# Reshaping a nanobody against a bacterial monooxygenase

A phenylalanine projects from a helix of the target, the antibiotic biosynthesis monooxygenase of an Acetobacteraceae bacterium, at a site that mixes nonpolar and charged residues. The binder is a 112-residue nanobody.

Target sequence: MKQLKSRESLSMSETKIFITATITVEPKMFASLEPVLRDCADLSQKEAACLRYEVGADVQKVGRFVLSEIWENEAGFKAHLATAHFKKLGETLKKLSGVLDVIQTTPFSTMP

Starting nanobody: EVQLVESGGGLVQAGGSLRLSCVASGITSDLPFVAWYRQPPGNERDWVATILFTNTRYADSVKGRFTVSRDNAKNTLYLQMNSLEPEDTATYYCWDEANPIWGQGTLVTVSS

This is the structural model for those sequences.
């Protein structure tokens, strides 16, 4: 009854936000992307709500990067999206015709 | 500067459908966190739906009837409204959650 609705209402706003994202650019655009992505990662790790922000380069697909992020709650993730460093990354990706795919996950052990 | 312009509102009979559009201009990157709100005549603005990257959430009153989507190539957010009821009568607004700005709204009137 109301309990299921309450869980749905709280699923994002009060719980940790788990993000797996990929960034893909043409290999020749790496030099243009890398300093912006590095700055974004460094600054994101310093945000108060950031519990994890790691970036790795795909060893088998040049130009693809995987991001693993954990944010304390929805408000913290929303604040991240408003930062200058996130916006600069988004602007850079648009200029480089890069693709950002973002997936929010629920950890397997926290499923009901 | 960033502006959001809603369109697609109008008069429709109960049970009908409408698709609303929200075109963003002045943006330098795709908008990651956007929402639809509505304001019924004489009432406060109510949350309708949110799209955070690809993750969608809906108010209970519209679940199963409304679908939010977007086309980043056109900088456009959509709200597909099906099985409309007179209680859906409102001015509909899109909203950028990361950079709080409102559009001017588009009026939807659902006749019985």
């Amino acid at each position: 009854m109301k309990q299921l609705k309450s869980r749905e209402s709280l699923s994002m706003s009060e719980t940790k936000i788990f993000i797996t994202a990929t960034i893909t650019v043409e290999p020749k655009m790496f030099a243009s992307l890398e300093p912006v992505l590095r700055d974004c990662a460094d600054l994101s790790q310093k945000e108060a709500a950031c519990l994890r922000y790691e970036v790795g380069a795909d060893v088998q697909k040049v130009g693809r990067f995987v991001l693993s992020e954990i944010w304390e709650n929805e408000a913290g993730f929303k604040a991240h999206l408003a930062t200058a460093h996130f916006k600069k990354l988004g602007e850079t990706l648009k200029k480089l015709s890069g693709v950002l795919d973002v997936i929010q996950t629920t950890p397997f052990s926290t499923m009901p | 500067e960033v502006q959001l312009v809603e369109s697609g509102g109008g008069l429709v009979q109960a049970g009908g459908s409408l698709r609303l559009s929200c075109v963003a201009s002045g943006i330098t990157s795709d908008l990651p966190f956007v929402a639809w709100y509505r304001q019924p005549p004489g009432n406060e603005r109510d949350w309708v739906a949110t799209i955070l990257f690809t993750n969608t959430r809906y108010a209970d009153s519209v679940k199963g009837r409304f679908t939010v989507s977007r086309d980043n190539a056109k900088n456009t957010l959509y709200l597909q409204m099906n099985s409309l009821e007179p209680e859906d009568t409102a001015t509909y607004y899109c909203w950028d959650e990361a950079n709080p700005i409102w559009g001017q709204g588009t009026l939807v009137t659902v006749s019985s």

Nothing here is measured: every structure and every effect on binding is a model's prediction. Each step changes the reference, the best design so far. Numbering runs sequentially along each chain and follows no antibody scheme.

## Step 1

In what direction, if any, would P32L/F53N move binding? Downward, the model predicts. P32 in CDR1 rests on target L81 and F86, which F53 in CDR2 also touches, along with F77 and V102. The variant has no reliable placement, perhaps because polar asparagine suits this oily patch poorly.

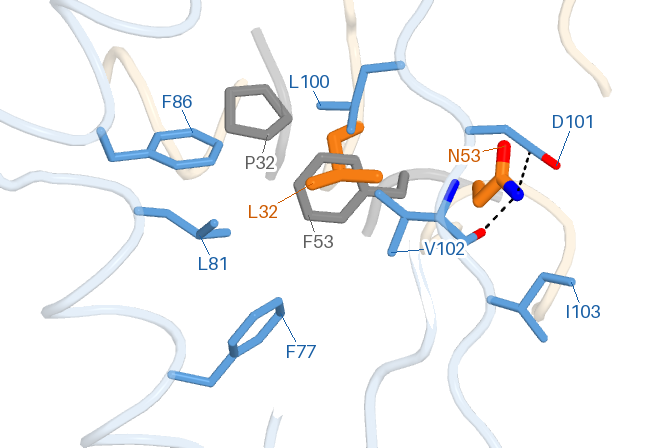
P32L/F53N near target F77, L81, F86 and V102, with old side chains gray, new ones orange and target residues blue. Dashes in these pictures mark polar contacts in a single prediction; the text counts only contacts that most of the models share.

## Step 2

What does S29L/N55D do to binding? It impairs predicted binding. S29 in CDR1 lies against target G90, while N55 in CDR2 grazes target Q104. The new pose is uncertain, but leucine may be too bulky for so close an approach to the helix.

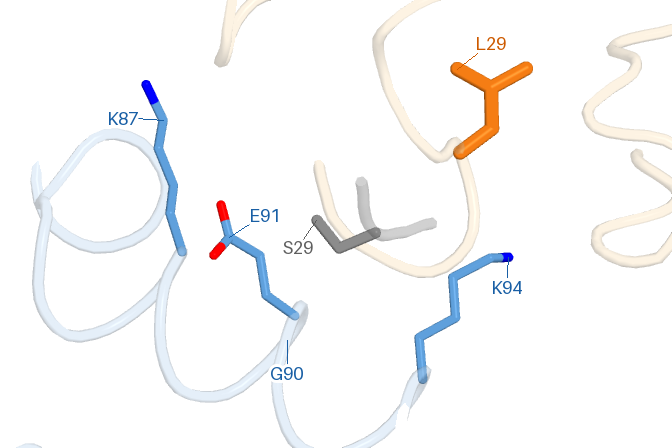
S29L laid onto the reference pose, near target G90 and E91.

## Step 3

Would D30N/R57V tighten or loosen the grip? Loosen it, by prediction. D30 in CDR1 forms a salt bridge with target K94, as R57 in CDR2 does with target E74. Both replacements are neutral, which may explain why no convincing pose remains.

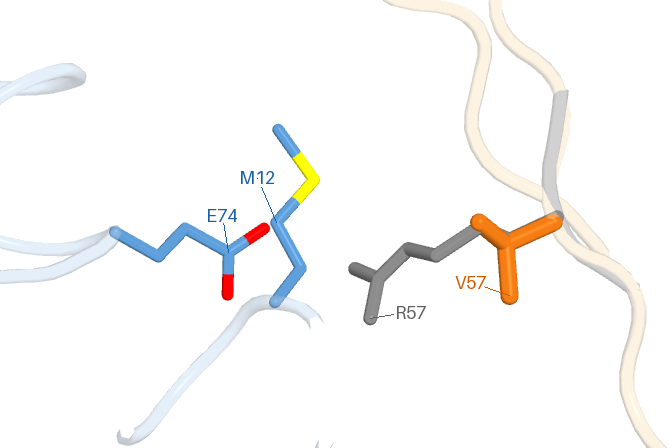
R57V laid onto the reference pose, near target M12 and E74.

## Step 4

Which way would T54L/R57M move binding? Downward in the model. T54 in CDR2 only brushes target V102, whereas R57 meets target M12 and E74. The variant cannot be placed with confidence; methionine keeps a long chain but lacks the charge for a salt bridge.

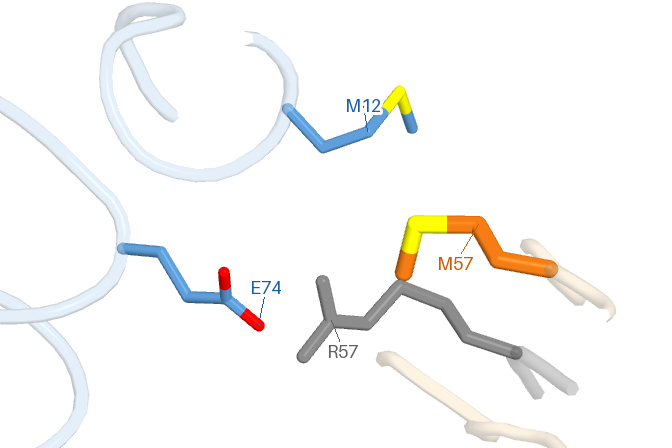
R57M beside target M12 and E74.

## Step 5

How does P32Y/T54D affect binding? It enhances predicted binding, and the variant becomes the reference. Y32 keeps proline's contact with target F86 and trades L81 for L100, so the larger ring plausibly helps by spanning helix and strand. D54 has no stable partner.

As the pose shifts, framework N75 gains a hydrogen bond to target K94. In CDR3, A98 leaves target L81, and its backbone replaces N99 in bonding to target K87.

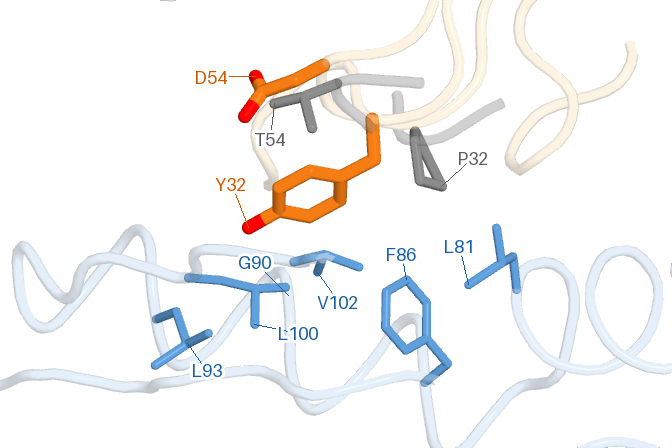
P32Y/T54D among target L81, F86, L100 and V102.

## Step 6

Would Y32V/F53E tighten or loosen the hold? Loosen it greatly, the model predicts. Binder Y32 and F53 together cover target F77, L81, F86, L100 and V102. No dependable pose emerges, probably because valine reaches less far and glutamate brings charge onto a nonpolar surface.

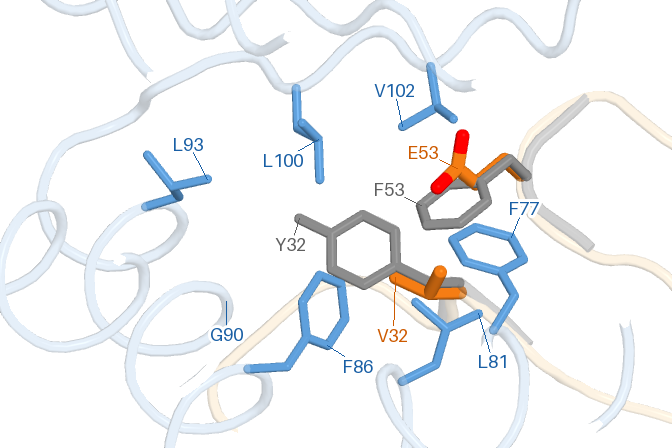
Y32V/F53E laid onto the reference pose, near target F77, F86 and L100.

## Step 7

In what direction would T28S/D30E move binding? Sharply downward, as computed. T28 in CDR1 packs against and hydrogen-bonds to target E91, while D30 pairs with target K94. Both changes are conservative, yet the pose becomes uncertain, suggesting that shape and reach matter here.

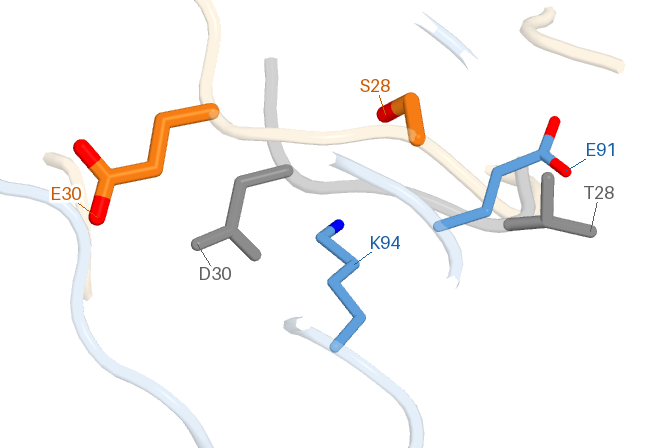
T28S/D30E beside target E91 and K94.

## Step 8

What does T28N/L52Y do to binding? It severely impairs modelled binding. The reference sets T28 on target E91 and L52, in CDR2, on target F77. With no trustworthy new pose, the cause is open: asparagine may fit poorly, or tyrosine's hydroxyl may lack a partner.

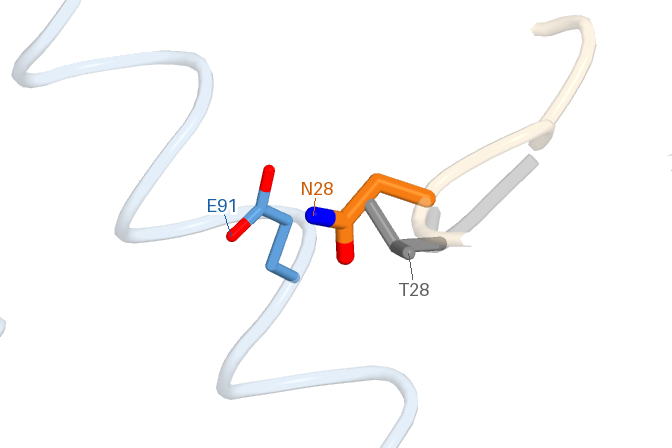
T28N laid onto the reference pose, beside target E91.

## Step 9

Would S29K/D54V tighten or loosen the grip? Loosen it considerably, by prediction. S29 now nestles against target G90 and E91, while D54 has no lasting contact to lose. The variant finds no clear pose; lysine, like leucine earlier, may crowd the helix.

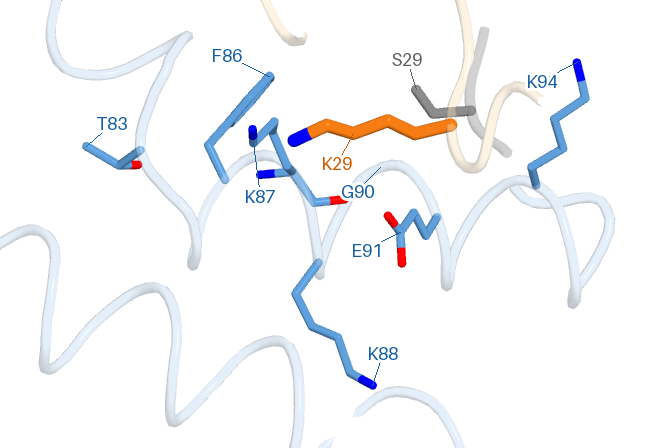
S29K laid onto the reference pose, near target K87, G90, E91 and K94.

## Step 10

Which way would F33Y/F53Y move binding? Far downward in the model. F33 in CDR1 leans on target K78 and L81, and F53 occupies the nonpolar patch. Each change adds only a hydroxyl, but burying one can be costly, which may explain the unreliable pose.

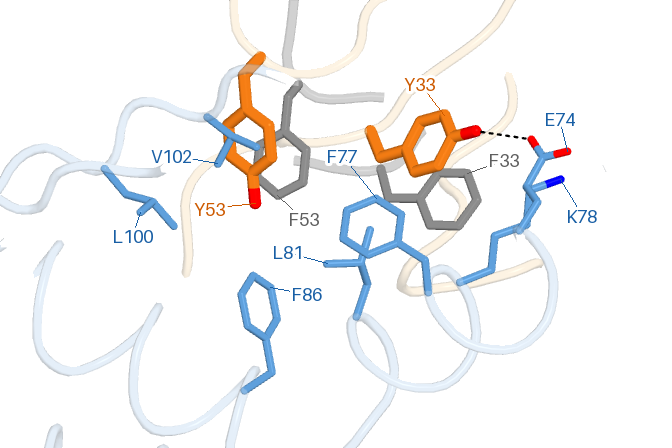
F33Y/F53Y near target F77, K78, L81 and V102.

## Step 11

How does F33M/L52W affect binding? It enhances computed binding, and both changes carry forward. M33 preserves the contacts with target K78 and L81. Where leucine met only target F77, W52 also reaches I19, V102 and Q104 on the strands. That broader coverage is a likely cause, though neither change is tested alone.

The pose shifts: binder N99 regains its hydrogen bond to target K87, while S29 leaves target E91 and F53 leaves target F86.

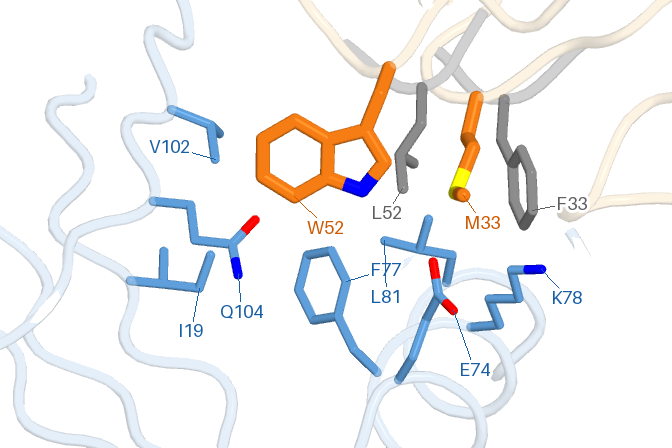
F33M/L52W among target I19, F77, K78, L81, V102 and Q104.

## Step 12

Would Y32K/T50A tighten or loosen the hold? Loosen it greatly, the model predicts. The binder adopts another pose, in which K32 finds nothing steady to replace tyrosine's packing against target F86 and L100. CDR2 position 50 has no stable contact before or after, so the lost ring is the likelier cause.

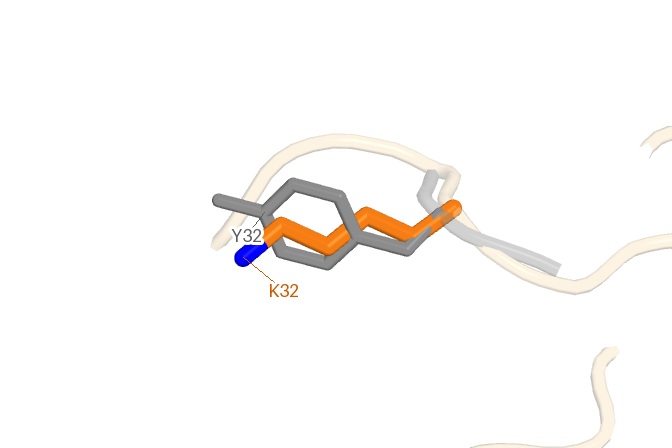
Y32K with the old binder laid onto the new pose, and no target residue near enough to draw.

## Step 13

In what direction would M33F/F53Y move binding? Steeply downward, by prediction. M33 touches target K78 and L81, and F53 touches target F77 and V102; the variant's placement is doubtful. Since earlier references carry F33, suspicion falls on the Y53 hydroxyl, although F33 might fit less well alongside W52.

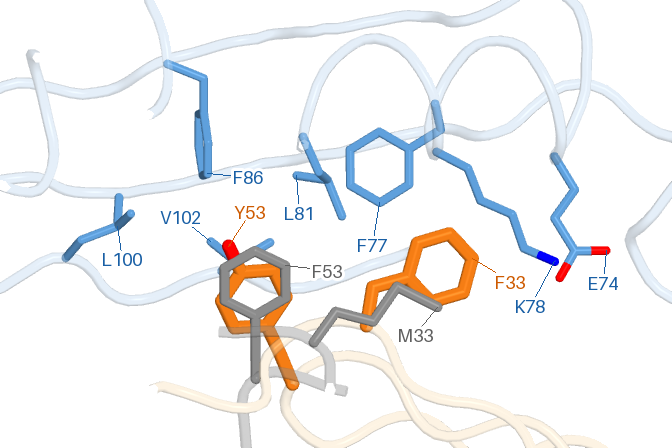
M33F/F53Y near target F77, K78, L81 and V102.

## Step 14

What does W52Q/F53L do to binding? It strongly impairs predicted binding. Both binder rings lie against target F77 and V102, with W52 extending to target I19 and Q104. No credible pose survives, presumably because the smaller replacements cannot cover that surface.

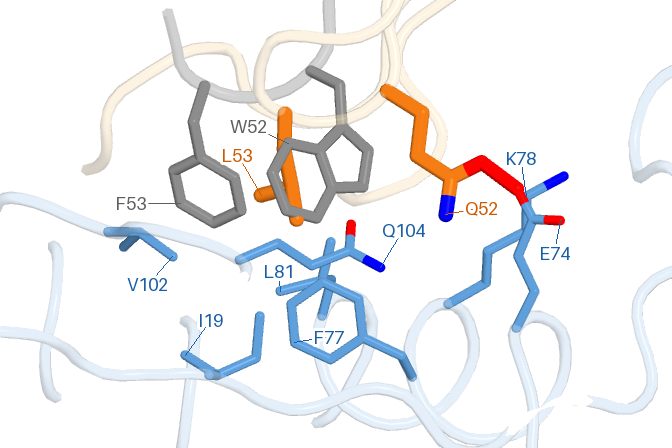
W52Q/F53L near target I19, F77, V102 and Q104.

## Step 15

Would T28D/Y32L tighten or loosen the grip? Loosen it markedly, as modelled. D28 touches target E91 as threonine did, but now brings negative charges together. L32 keeps target F86 and loses L100. Repulsion and reduced packing may both contribute.

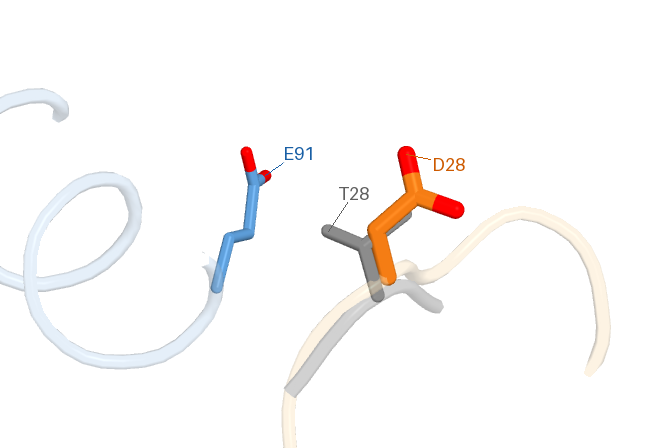
T28D beside target E91.

## Step 16

Which way would Y32D/R57K move binding? Far downward, the model predicts. D32 gives up tyrosine's contacts with target F86 and L100, and the binder sits differently. K57 lies against target P27 and V62, so keeping a positive charge does not here preserve the bridge to target E74.

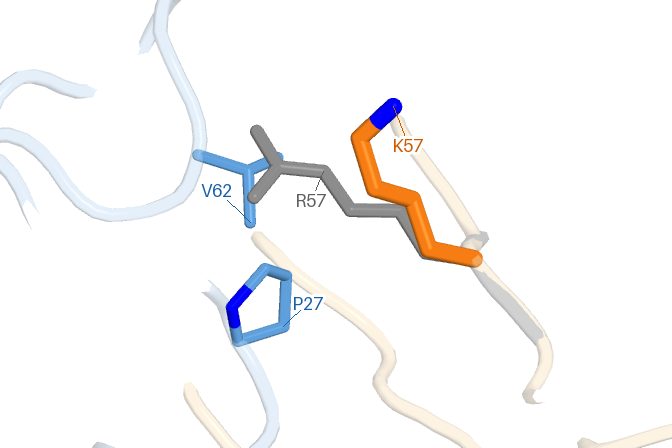
R57K near target P27 and V62, with the old binder laid onto the new pose.

## Step 17

How does R57I/N99A affect binding? It greatly impairs computed binding. The salt bridge to target E74 and N99's hydrogen bond to target K87 disappear. In a different pose, I57 meets target P27 and V62, while A99 skims target R38. The lost polar links may help orient the binder.

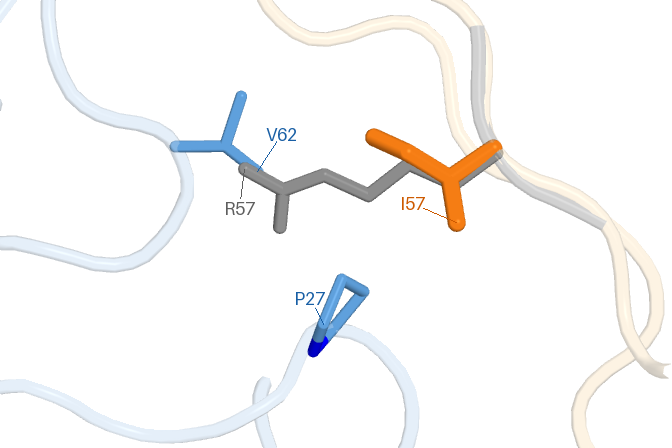
R57I near target P27 and V62, with the old binder laid onto the new pose.

## Step 18

Would N55Q/A98S tighten or loosen the hold? Tighten it, by prediction, making this the reference. S98 keeps the backbone hydrogen bond to target K87 and adds a bond to the backbone of target L81, which alanine's methyl cannot make. Binder position 55 has no steady partner either way, so serine is the likelier contributor, though it is not tested alone.

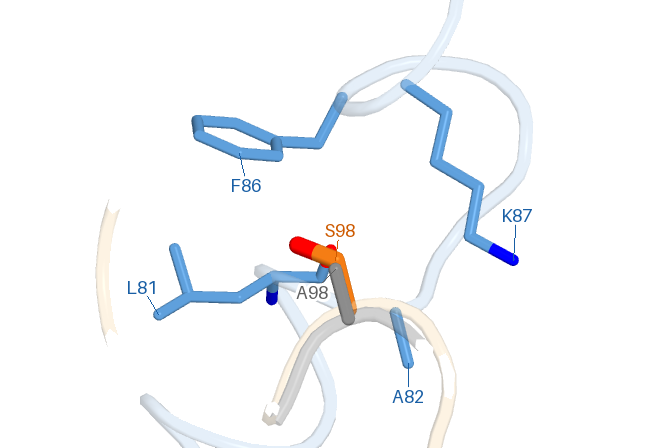
A98S beside target L81, A82, F86 and K87.

## Which design comes out best?

The design from step 18 does. It carries P32Y/F33M/L52W/T54D/N55Q/A98S and is predicted to bind far better than the start.

Final nanobody: EVQLVESGGGLVQAGGSLRLSCVASGITSDLYMVAWYRQPPGNERDWVATIWFDQTRYADSVKGRFTVSRDNAKNTLYLQMNSLEPEDTATYYCWDESNPIWGQGTLVTVSS

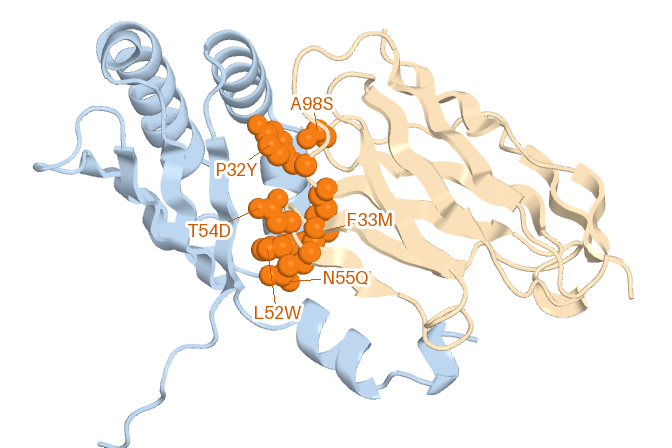
The whole final complex, with the target pale blue, the binder pale orange and side chains that differ from the start as orange spheres.

## What does this target want from a binder?

The predictions favor broad nonpolar coverage: binder Y32 on target F86 and L100, flexible M33 on target K78 and L81, and the rings of W52 and F53 over target F77 and V102.

Around that core they favor small residues at binder positions 28 and 29, and acidic D30 and E97 opposite target K94 and K78, respectively. Binder S98 and N99 supply hydrogen bonds around target L81 and K87, as framework N72 and N75 do at target K94. Binder R57 seems worth keeping, since every variant replacing it fares worse, although its salt bridge is not among the final contacts. Binder D54 has less support, as it ends up near the like charge of target D101.

Because all changes come in pairs, lessons about single positions remain inferences. With that caution, the predictions argue against bulk at binder position 29, negative charge facing target E91, trading the ring at 32 for a smaller or charged side chain, and shrinking or adding polarity to the rings at 52 and 53.